# A nanobody against the helical face of a carrier domain

A leucine lies on one of this target's helices, in the middle of a hydrophobic patch rimmed with acidic side chains. The target is a carrier domain-containing protein from Actinomycetes, and the binder is a nanobody.

Target sequence: MTHPDPAPRPELVALVRQAWAEVLDTDEDAVPLETGFFEAGGNSMLLVLLGDVLGDTAGTPLDPVELFQHSTVRAQAGLLAEVEQGAQPHA

Starting nanobody: QVQLVESGGGPVEAGGSLRLSCAASGRTKRLLAMAWFRQAPGKEREFLSVLRWLINTTSIADSVKGRFTMSRDPAKITVYLQMNGLKPEDTAVYYCAAQRRLTSGDGEDPDEYDDWGQGTQVTVSS

Computed backbone of the complex, before any changes:
């Protein structure tokens, strides 16, 4: 391990958690941060929907393989942090 | 698209106070931020304040820190800018802006905002 990945900022965690709550039709407070999407009651169709919701906010399509591999709220917030870092800071 | 309507501007004497409101409507689902900017005649649009909707935190520009504060009413999807100790230099059109898409910035660049209100005029007499 050459360096630790930076923790995603709280706003990104909150954004992903809210998206999960919408997709899973549950309260945000009931959405776990460290449990996988399928373990939390998700399925393949709901994962596609989650990808659409998150991709719309990110302004770019998210790779479904990466959402599957990074299956927790916190891990998916990390994916958004990478997308955010790749956004152009100038017009 | 988010529709934004500012209100609360008008004439005020130096040293006075005003409270601006900005009500959001339309596609307000997954709103990320709302911000206040101002633009004086012949000048560029100046960042004043941003409220991060999902974590309910605010950031205020150094130039107005201590005089201006930002707050919200989440039930009305409305933000406020409380302006105290107003000076003639605060004369400007005040704009509300909304962000629904992630950016890499800190919210201070106007290009980070997707939707803007029409503005409300604040005129501070000496």
């Amino acid at each position: 391990m050459t360096h630790p990945d930076p923790a995603p900022r709280p706003e990104l965690v909150a954004l992903v958690r809210q998206a999960w709550a919408e997709v899973l039709d549950t309260d945000e407070d009931a959405v776990p941060l460290e449990t996988g999407f399928f373990e939390a009651g998700g399925n393949s169709m709901l994962l596609v929907l989650l990808g659409d919701v998150l991709g719309d906010t990110a302004g770019t399509p998210l790779d479904p393989v990466e959402l599957f591999q990074h299956s927790t709220v916190r891990a998916q917030a990390g994916l958004l942090a990478e997308v955010e870092q790749g956004a152009q800071p100038h017009a | 698209q988010v529709q934004l309507v500012e209100s609360g501007g008008g004439p005020v004497e130096a040293g006075g106070s005003l409270r601006l409101s900005c009500a959001a409507s339309g596609r307000t689902k997954r709103l990320l931020a709302m911000a206040w900017f101002r633009q004086a005649p012949g000048k560029e649009r100046e960042f004043l304040s941003v409220l991060r909707w999902l974590i309910n935190t605010t950031s205020i520009a150094d130039s107005v820190k201590g005089r201006f504060t930002m707050s919200r009413d989440p039930a009305k999807i409305t933000v406020y800018l409380q302006m105290n100790g107003l000076k003639p230099e605060d004369t400007a059109v005040y704009y509300c802006a909304a962000q629904r898409r992630l950016t890499s910035g800190d919210g201070e660049d106007p290009d980070e905002y997707d939707d803007w209100g029409q503005g409300t005029q604040v005129t501070v007499s000496s």

The structures are models, and each verdict on whether binding rises, falls or holds comes from computation rather than measurement. Numbering is sequential along each chain, with no antibody scheme applied.

The central leucine is target Leu15. The nanobody's CDR1 loop reaches across it toward target Glu22, CDR2 covers target Pro10 to Leu15, and CDR3 meets target Leu12 and Thr57. Each candidate is built on the current lead and compared with it, beginning with the starting nanobody.

## The loops around target Leu15

The first candidate is p.Leu54Phe + p.Ile55Gly, in CDR2. Leu54 rests on target Ala14 and Leu15, and Ile55 on target Pro10 and Glu11. Predicted affinity decreases sharply, and the model cannot place the nanobody reliably. The ring may crowd the helix while glycine gives up packing, though the two effects cannot be separated.

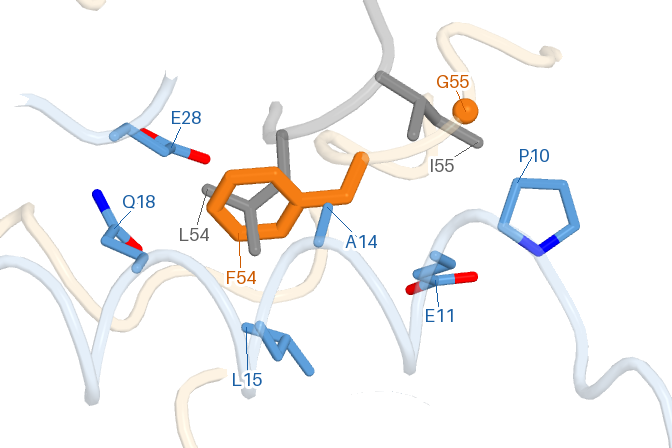
p.Leu54Phe + p.Ile55Gly by target Pro10, Glu11, Ala14 and Leu15, with old side chains gray, new ones orange and target residues blue. These views use one predicted model apiece and draw its polar contacts as dashes; the text follows the consensus of the predictions, so the two can differ.

In p.Arg30Pro + p.Asp111Ser, CDR1's Arg30 starts out salt-bridged to target Glu22 and lying against target Val53, while CDR3's Asp111 has no lasting contact. The candidate ranks lower, with an uncertain binding mode. Proline has neither arginine's reach nor its charge, making it the likelier cause.

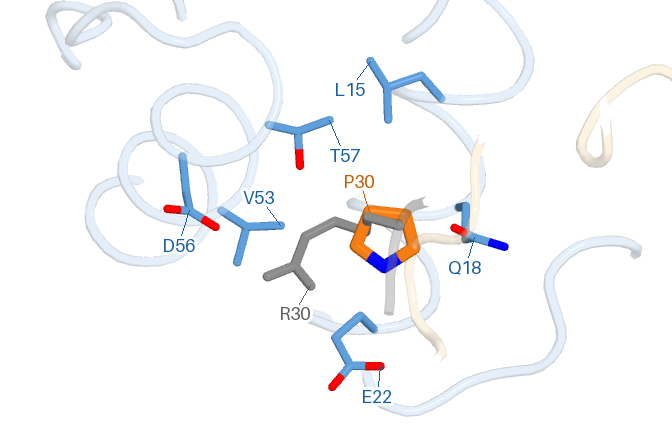
p.Arg30Pro near target Leu15, Glu22 and Val53.

Next, p.Arg52Leu + p.Ile55Phe replaces CDR2 residues that both lean on target Glu11, with Ile55 also touching target Pro10. The pair is computed to be strongly unfavorable, and no convincing complex emerges. Lost positive charge beside the glutamate, added aromatic bulk, or both could be responsible.

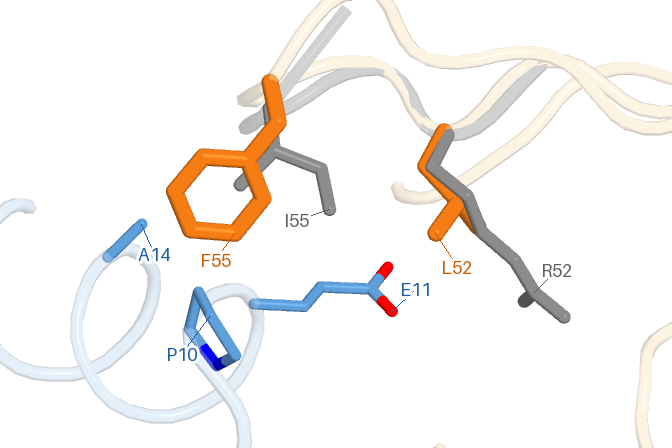
p.Arg52Leu + p.Ile55Phe, overlaid on the earlier design's pose, by target Pro10, Glu11 and Ala14.

The substitution p.Arg100Asp reverses a CDR3 charge that only grazes target Asp56 and Thr57. Predicted affinity decreases. Asp100 finds no stable partner, and the salt bridge from binder Lys29 to target Glu22 disappears. An acid is probably unwelcome so near target Asp56, even without close contact.

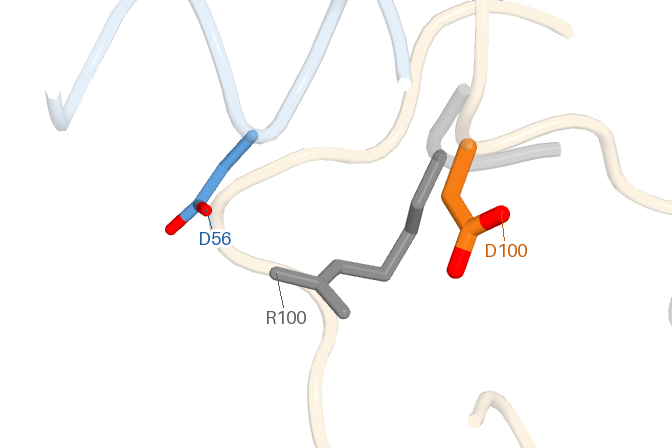
p.Arg100Asp near target Asp56.

With p.Arg30His + p.Leu32Phe, CDR1 changes both the arginine on target Glu22 and Val53 and the leucine on target Leu15 and Thr57. This candidate ranks far lower and has no dependable pose. Histidine, shorter and mostly neutral, is probably a poor partner for the glutamate, and phenylalanine may be too large.

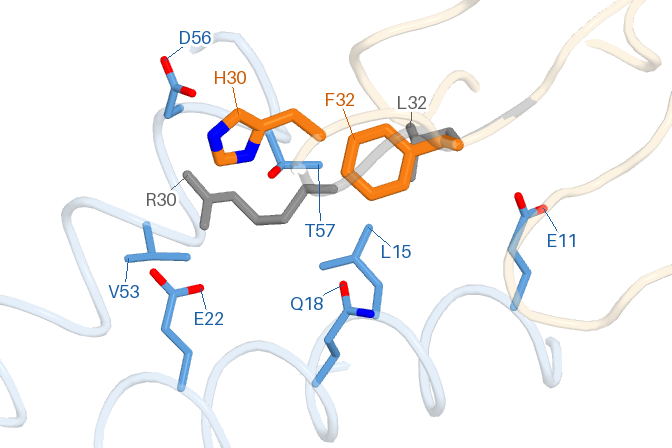
p.Arg30His + p.Leu32Phe, overlaid on the earlier design's pose, near target Leu15, Glu22, Val53 and Thr57.

## CDR2 along the Ala14 helix

On its own, p.Leu54Tyr replaces the leucine covering target Ala14 and Leu15. The change is computed to be strongly unfavorable, leaving the docking unresolved. Together with the phenylalanine candidate, this suggests that a rigid ring fits badly against this stretch of helix.

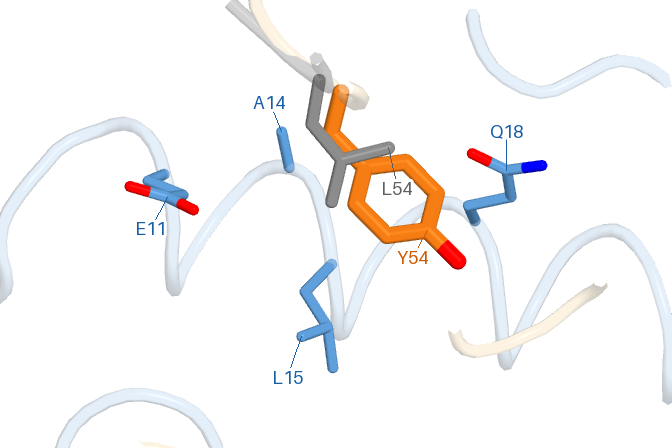
p.Leu54Tyr by target Ala14, Leu15 and Gln18.

The same leucine, on target Ala14 and Leu15, is exchanged in p.Leu54Gln. Predicted affinity increases, and this becomes the current lead. Gln54 lies along target Glu11 and Leu15 and hydrogen-bonds to target Gln18. A flexible chain with a polar tip apparently suits the border between hydrophobic and polar surface.

Other contacts shift too. Binder Arg27 gains a salt bridge to target Asp56, and Arg30 settles against target Leu15 and Gln18. Binder Lys29 loses its bridge to target Glu22, while Arg52 and Ile55 lose packing on target Glu11 and Pro10, respectively.

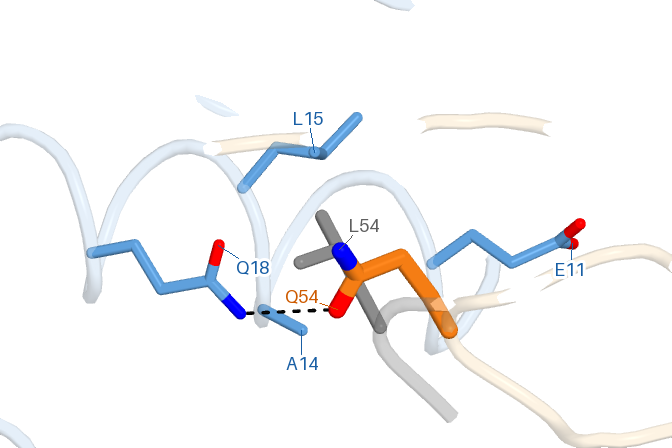
p.Leu54Gln by target Glu11, Leu15 and Gln18.

## CDR3 and the target's C-terminal end

In p.Ser104Pro + p.Asp111Glu, the CDR3 serine being replaced hydrogen-bonds to the backbone of target Ala87, and Asp111 is clear of the target. The ranking is essentially unchanged, so the current lead stays. Pro104 just brushes target Glu84, Glu111 remains unengaged, and binder Arg30 comes off target Gln18. The serine's hydrogen bond seems dispensable.

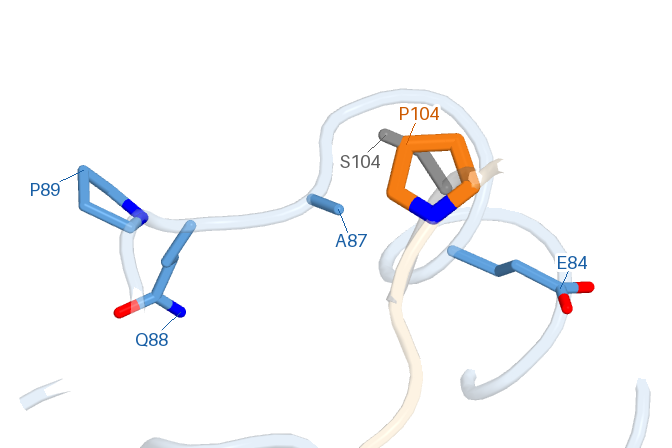
p.Ser104Pro near target Glu84 and Ala87.

Another pairing, p.Asn56Asp + p.Ser104Pro, changes that Ala87-bonded serine along with a CDR2 asparagine that has no consistent contact. Predicted affinity holds about level, and neither substitution is kept. Pro104 now rests on target Ala87, binder Asp56 stays free, and binder Arg52 gains a salt bridge to target Glu11. Evidently an extra modelled bridge need not improve the ranking.

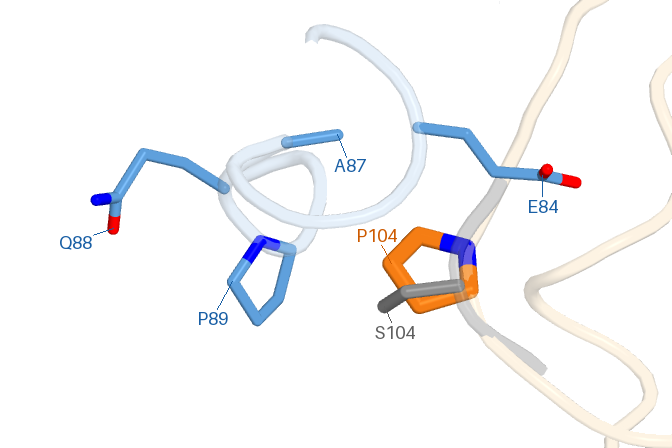
p.Ser104Pro near target Ala87, Gln88 and Pro89.

The candidate p.Leu102Ile + p.Ser104Asp alters the serine bonded to target Ala87 and a leucine nestled among target Leu12, Thr57 and Leu80, with a backbone-to-backbone hydrogen bond to that threonine. It ranks far lower, and its placement is doubtful. Repulsion between Asp104 and target Glu84 is plausible, though this pair cannot establish it.

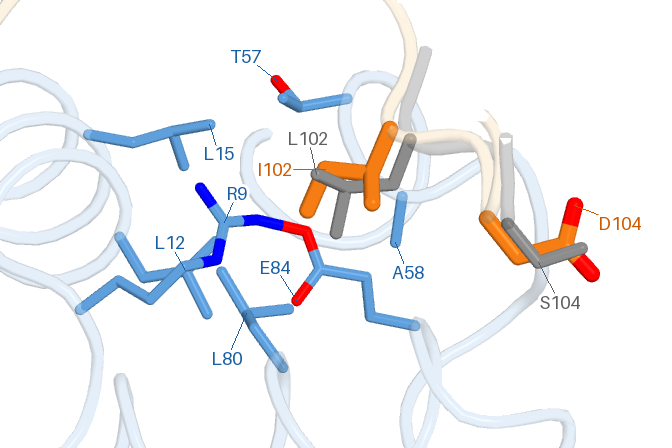
p.Leu102Ile + p.Ser104Asp by target Leu12, Thr57, Leu80 and Glu84.

## The contacts to target Asp56 and Gln18

In p.Arg27Gln + p.Gln54Tyr, the outgoing CDR1 arginine pairs with target Asp56, and the outgoing glutamine touches target Glu11 and Leu15 and bonds to target Gln18. Predicted affinity decreases steeply, with no trustworthy structure. Tyrosine at this position has already been costly alone, so the result says little about Arg27.

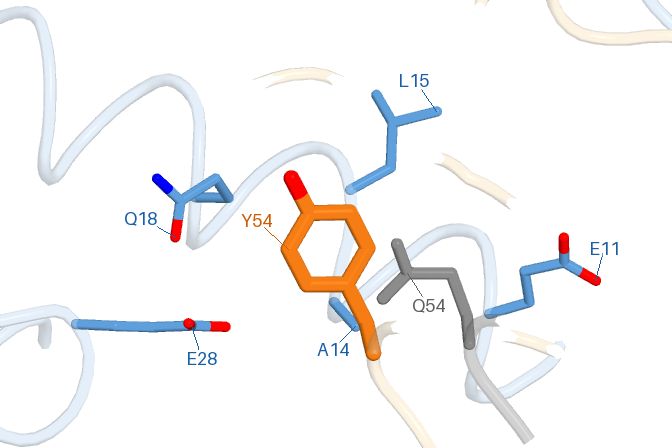
p.Gln54Tyr by target Glu11, Leu15 and Gln18.

## The hydrophobic patch and its rim

For p.Leu102His + p.Ser104Gly, the starting contacts are Leu102 on target Leu12, Thr57 and Leu80, and Ser104 on target Ala87. The combination is computed to be strongly unfavorable, and the model settles on no clear pose. A polar ring may suit the leucine-lined niche poorly, and glycine may loosen the loop.

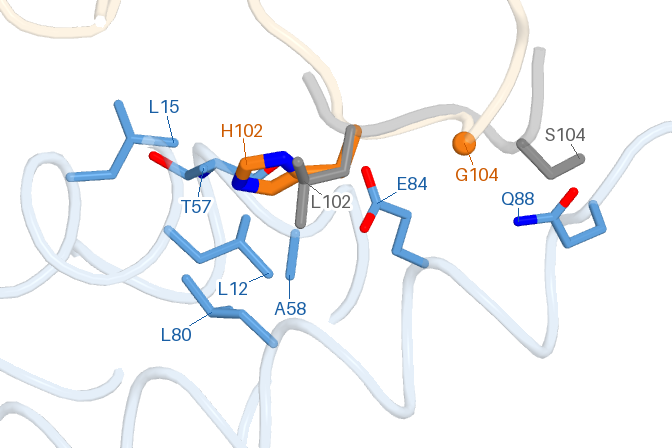
p.Leu102His + p.Ser104Gly, overlaid on the earlier design's pose, by target Leu12, Thr57, Leu80 and Glu84.

The pair p.Leu32Val + p.Ser104Pro changes the CDR1 leucine on target Leu15 and the serine bonded to target Ala87. It ranks higher and becomes the current lead. Val32 only skims target Leu15 and Pro104 only skims target Glu84, but binder Arg30 gains a salt bridge to target Asp56. The smaller valine may leave the arginine more room. Proline made no clear difference in its earlier pairings, although neither substitution is tested alone.

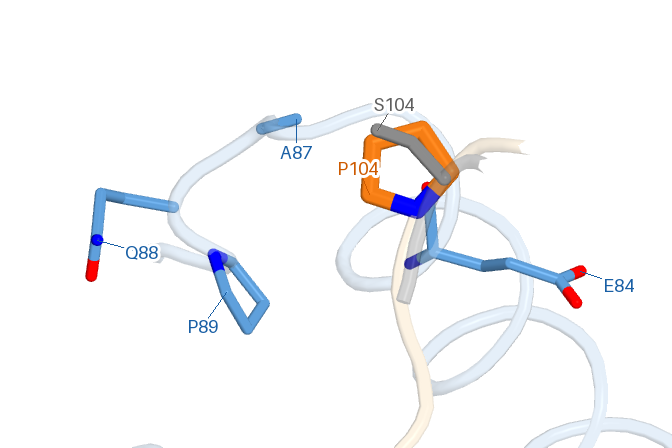
p.Ser104Pro near target Glu84, Ala87 and Gln88.

By now binder Arg30 lies across target Leu15, Ala19 and Val53, bridges to target Glu22 and Asp56, and hydrogen-bonds to target Thr57. The candidate p.Arg30Glu + p.Leu31Gly replaces it and a neighbor that lightly touches target Leu15. Predicted affinity decreases greatly, and the complex becomes uncertain. A glutamate between target acids would be expected to repel them, and glycine may also unsettle CDR1.

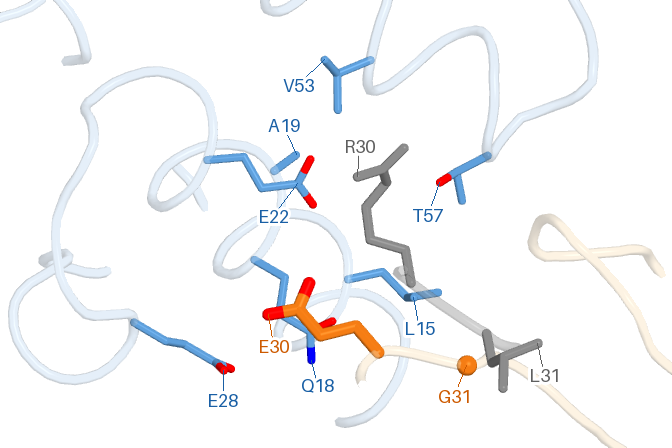
p.Arg30Glu + p.Leu31Gly, overlaid on the earlier design's pose, near target Leu15, Ala19, Glu22 and Val53.

Next door, p.Lys29His replaces a lysine that leans on target Glu22 without a salt bridge. The candidate ranks far lower. His29 hardly reaches the glutamate, and binder Arg30 gains a hydrogen bond to target Gln18 involving the backbone. Losing positive charge may matter, but these small contact changes do not explain so large a drop.

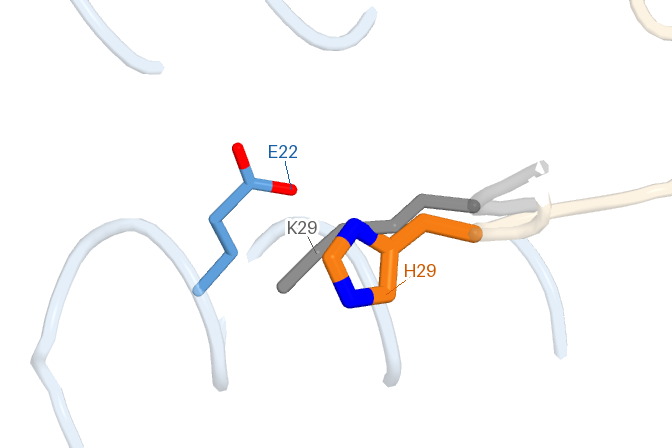
p.Lys29His beside target Glu22.

## The niche between target Leu12 and Leu80

In p.Arg52Gln + p.Leu102Met, the original arginine lies against target Glu11 and salt-bridges to it, close to the like charge of target Arg9. The leucine contacts target Leu12, Thr57, Leu80 and Glu84. The result is computed to be strongly unfavorable, without a credible pose. Either the missing charge or methionine's longer, more flexible chain could account for it.

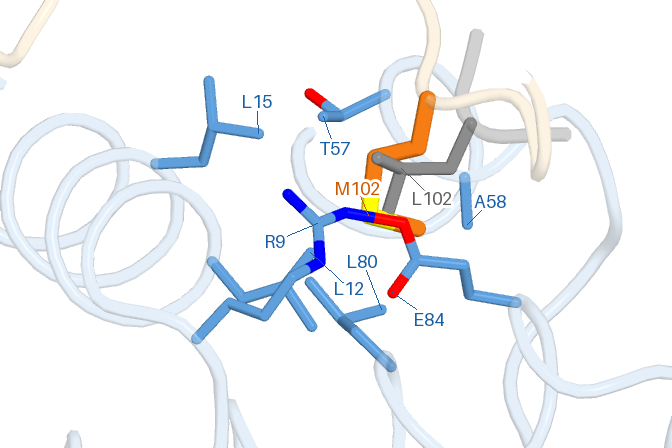
p.Leu102Met by target Leu12, Thr57, Leu80 and Glu84.

The candidate p.Leu102Ile + p.Pro110Val changes the same leucine, on target Leu12, Thr57, Leu80 and Glu84, and a CDR3 proline with no persistent contact. Predicted affinity increases, and both substitutions are kept. Ile102 preserves those contacts and the backbone hydrogen bond to target Thr57, and adds target Ala58. Val110 stays off the target, while binder Arg30 loses its bonds to target Asp56 and Thr57.

Isoleucine may fill the niche better, but valine could also act through loop shape. The result does point to Asp104 as the likelier problem in the earlier isoleucine candidate, although the backgrounds differ.

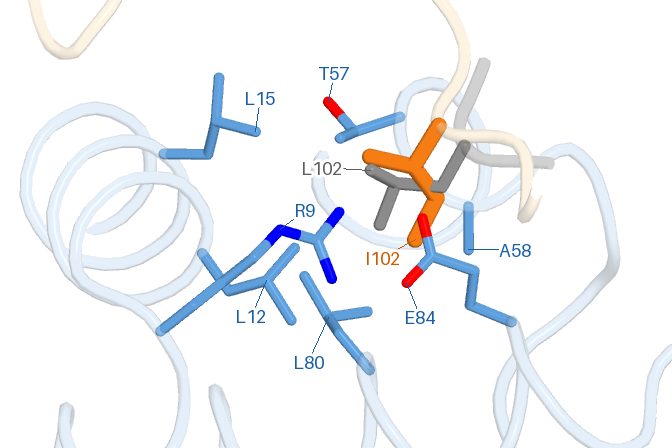
p.Leu102Ile by target Leu12, Thr57, Ala58 and Leu80.

## The resulting interface

The best design overall carries p.Leu32Val + p.Leu54Gln + p.Leu102Ile + p.Ser104Pro + p.Pro110Val. It ranks far higher than the starting nanobody, and its interface is predicted with confidence.

Final nanobody: QVQLVESGGGPVEAGGSLRLSCAASGRTKRLVAMAWFRQAPGKEREFLSVLRWQINTTSIADSVKGRFTMSRDPAKITVYLQMNGLKPEDTAVYYCAAQRRITPGDGEDVDEYDDWGQGTQVTVSS

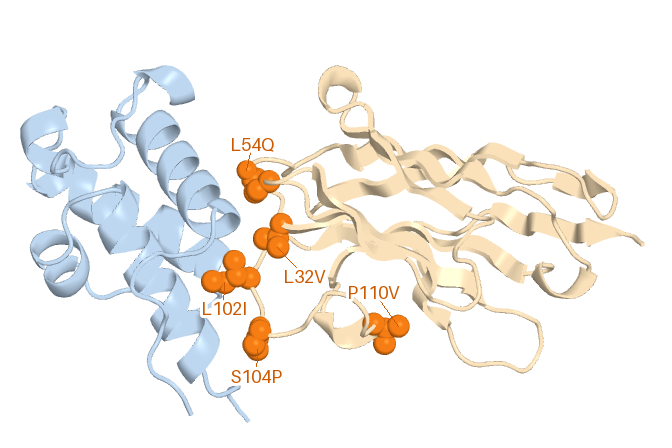
The whole final complex, with the target pale blue, the binder pale orange and side chains that differ from the start as orange spheres.

The predictions favor aliphatic packing ringed by positive charge. Binder position 102 suits a branched hydrophobic residue between target Leu12 and Leu80, with its backbone bonded to target Thr57. Binder Ile55 covers target Pro10 and Glu11. Position 54 favors glutamine, which covers target Ala14 and Leu15 while bonding to target Gln18, and this is the only gain traced to a single substitution.

Around the rim, binder Arg30 spans the hydrophobic patch to reach target Glu22, Arg52 pairs with target Glu11, and Arg27 and Arg100 pair with target Asp56. Lys29 is also worth keeping. Binder positions 32 and 104 accept valine and proline.

The predictions argue against aromatic rings at binder position 54, histidine at 29 and an acid at 100. On the weaker evidence of paired substitutions, they also discourage replacing Arg30 or Arg52, rings at 32, 55 or 102, and an acid at 104.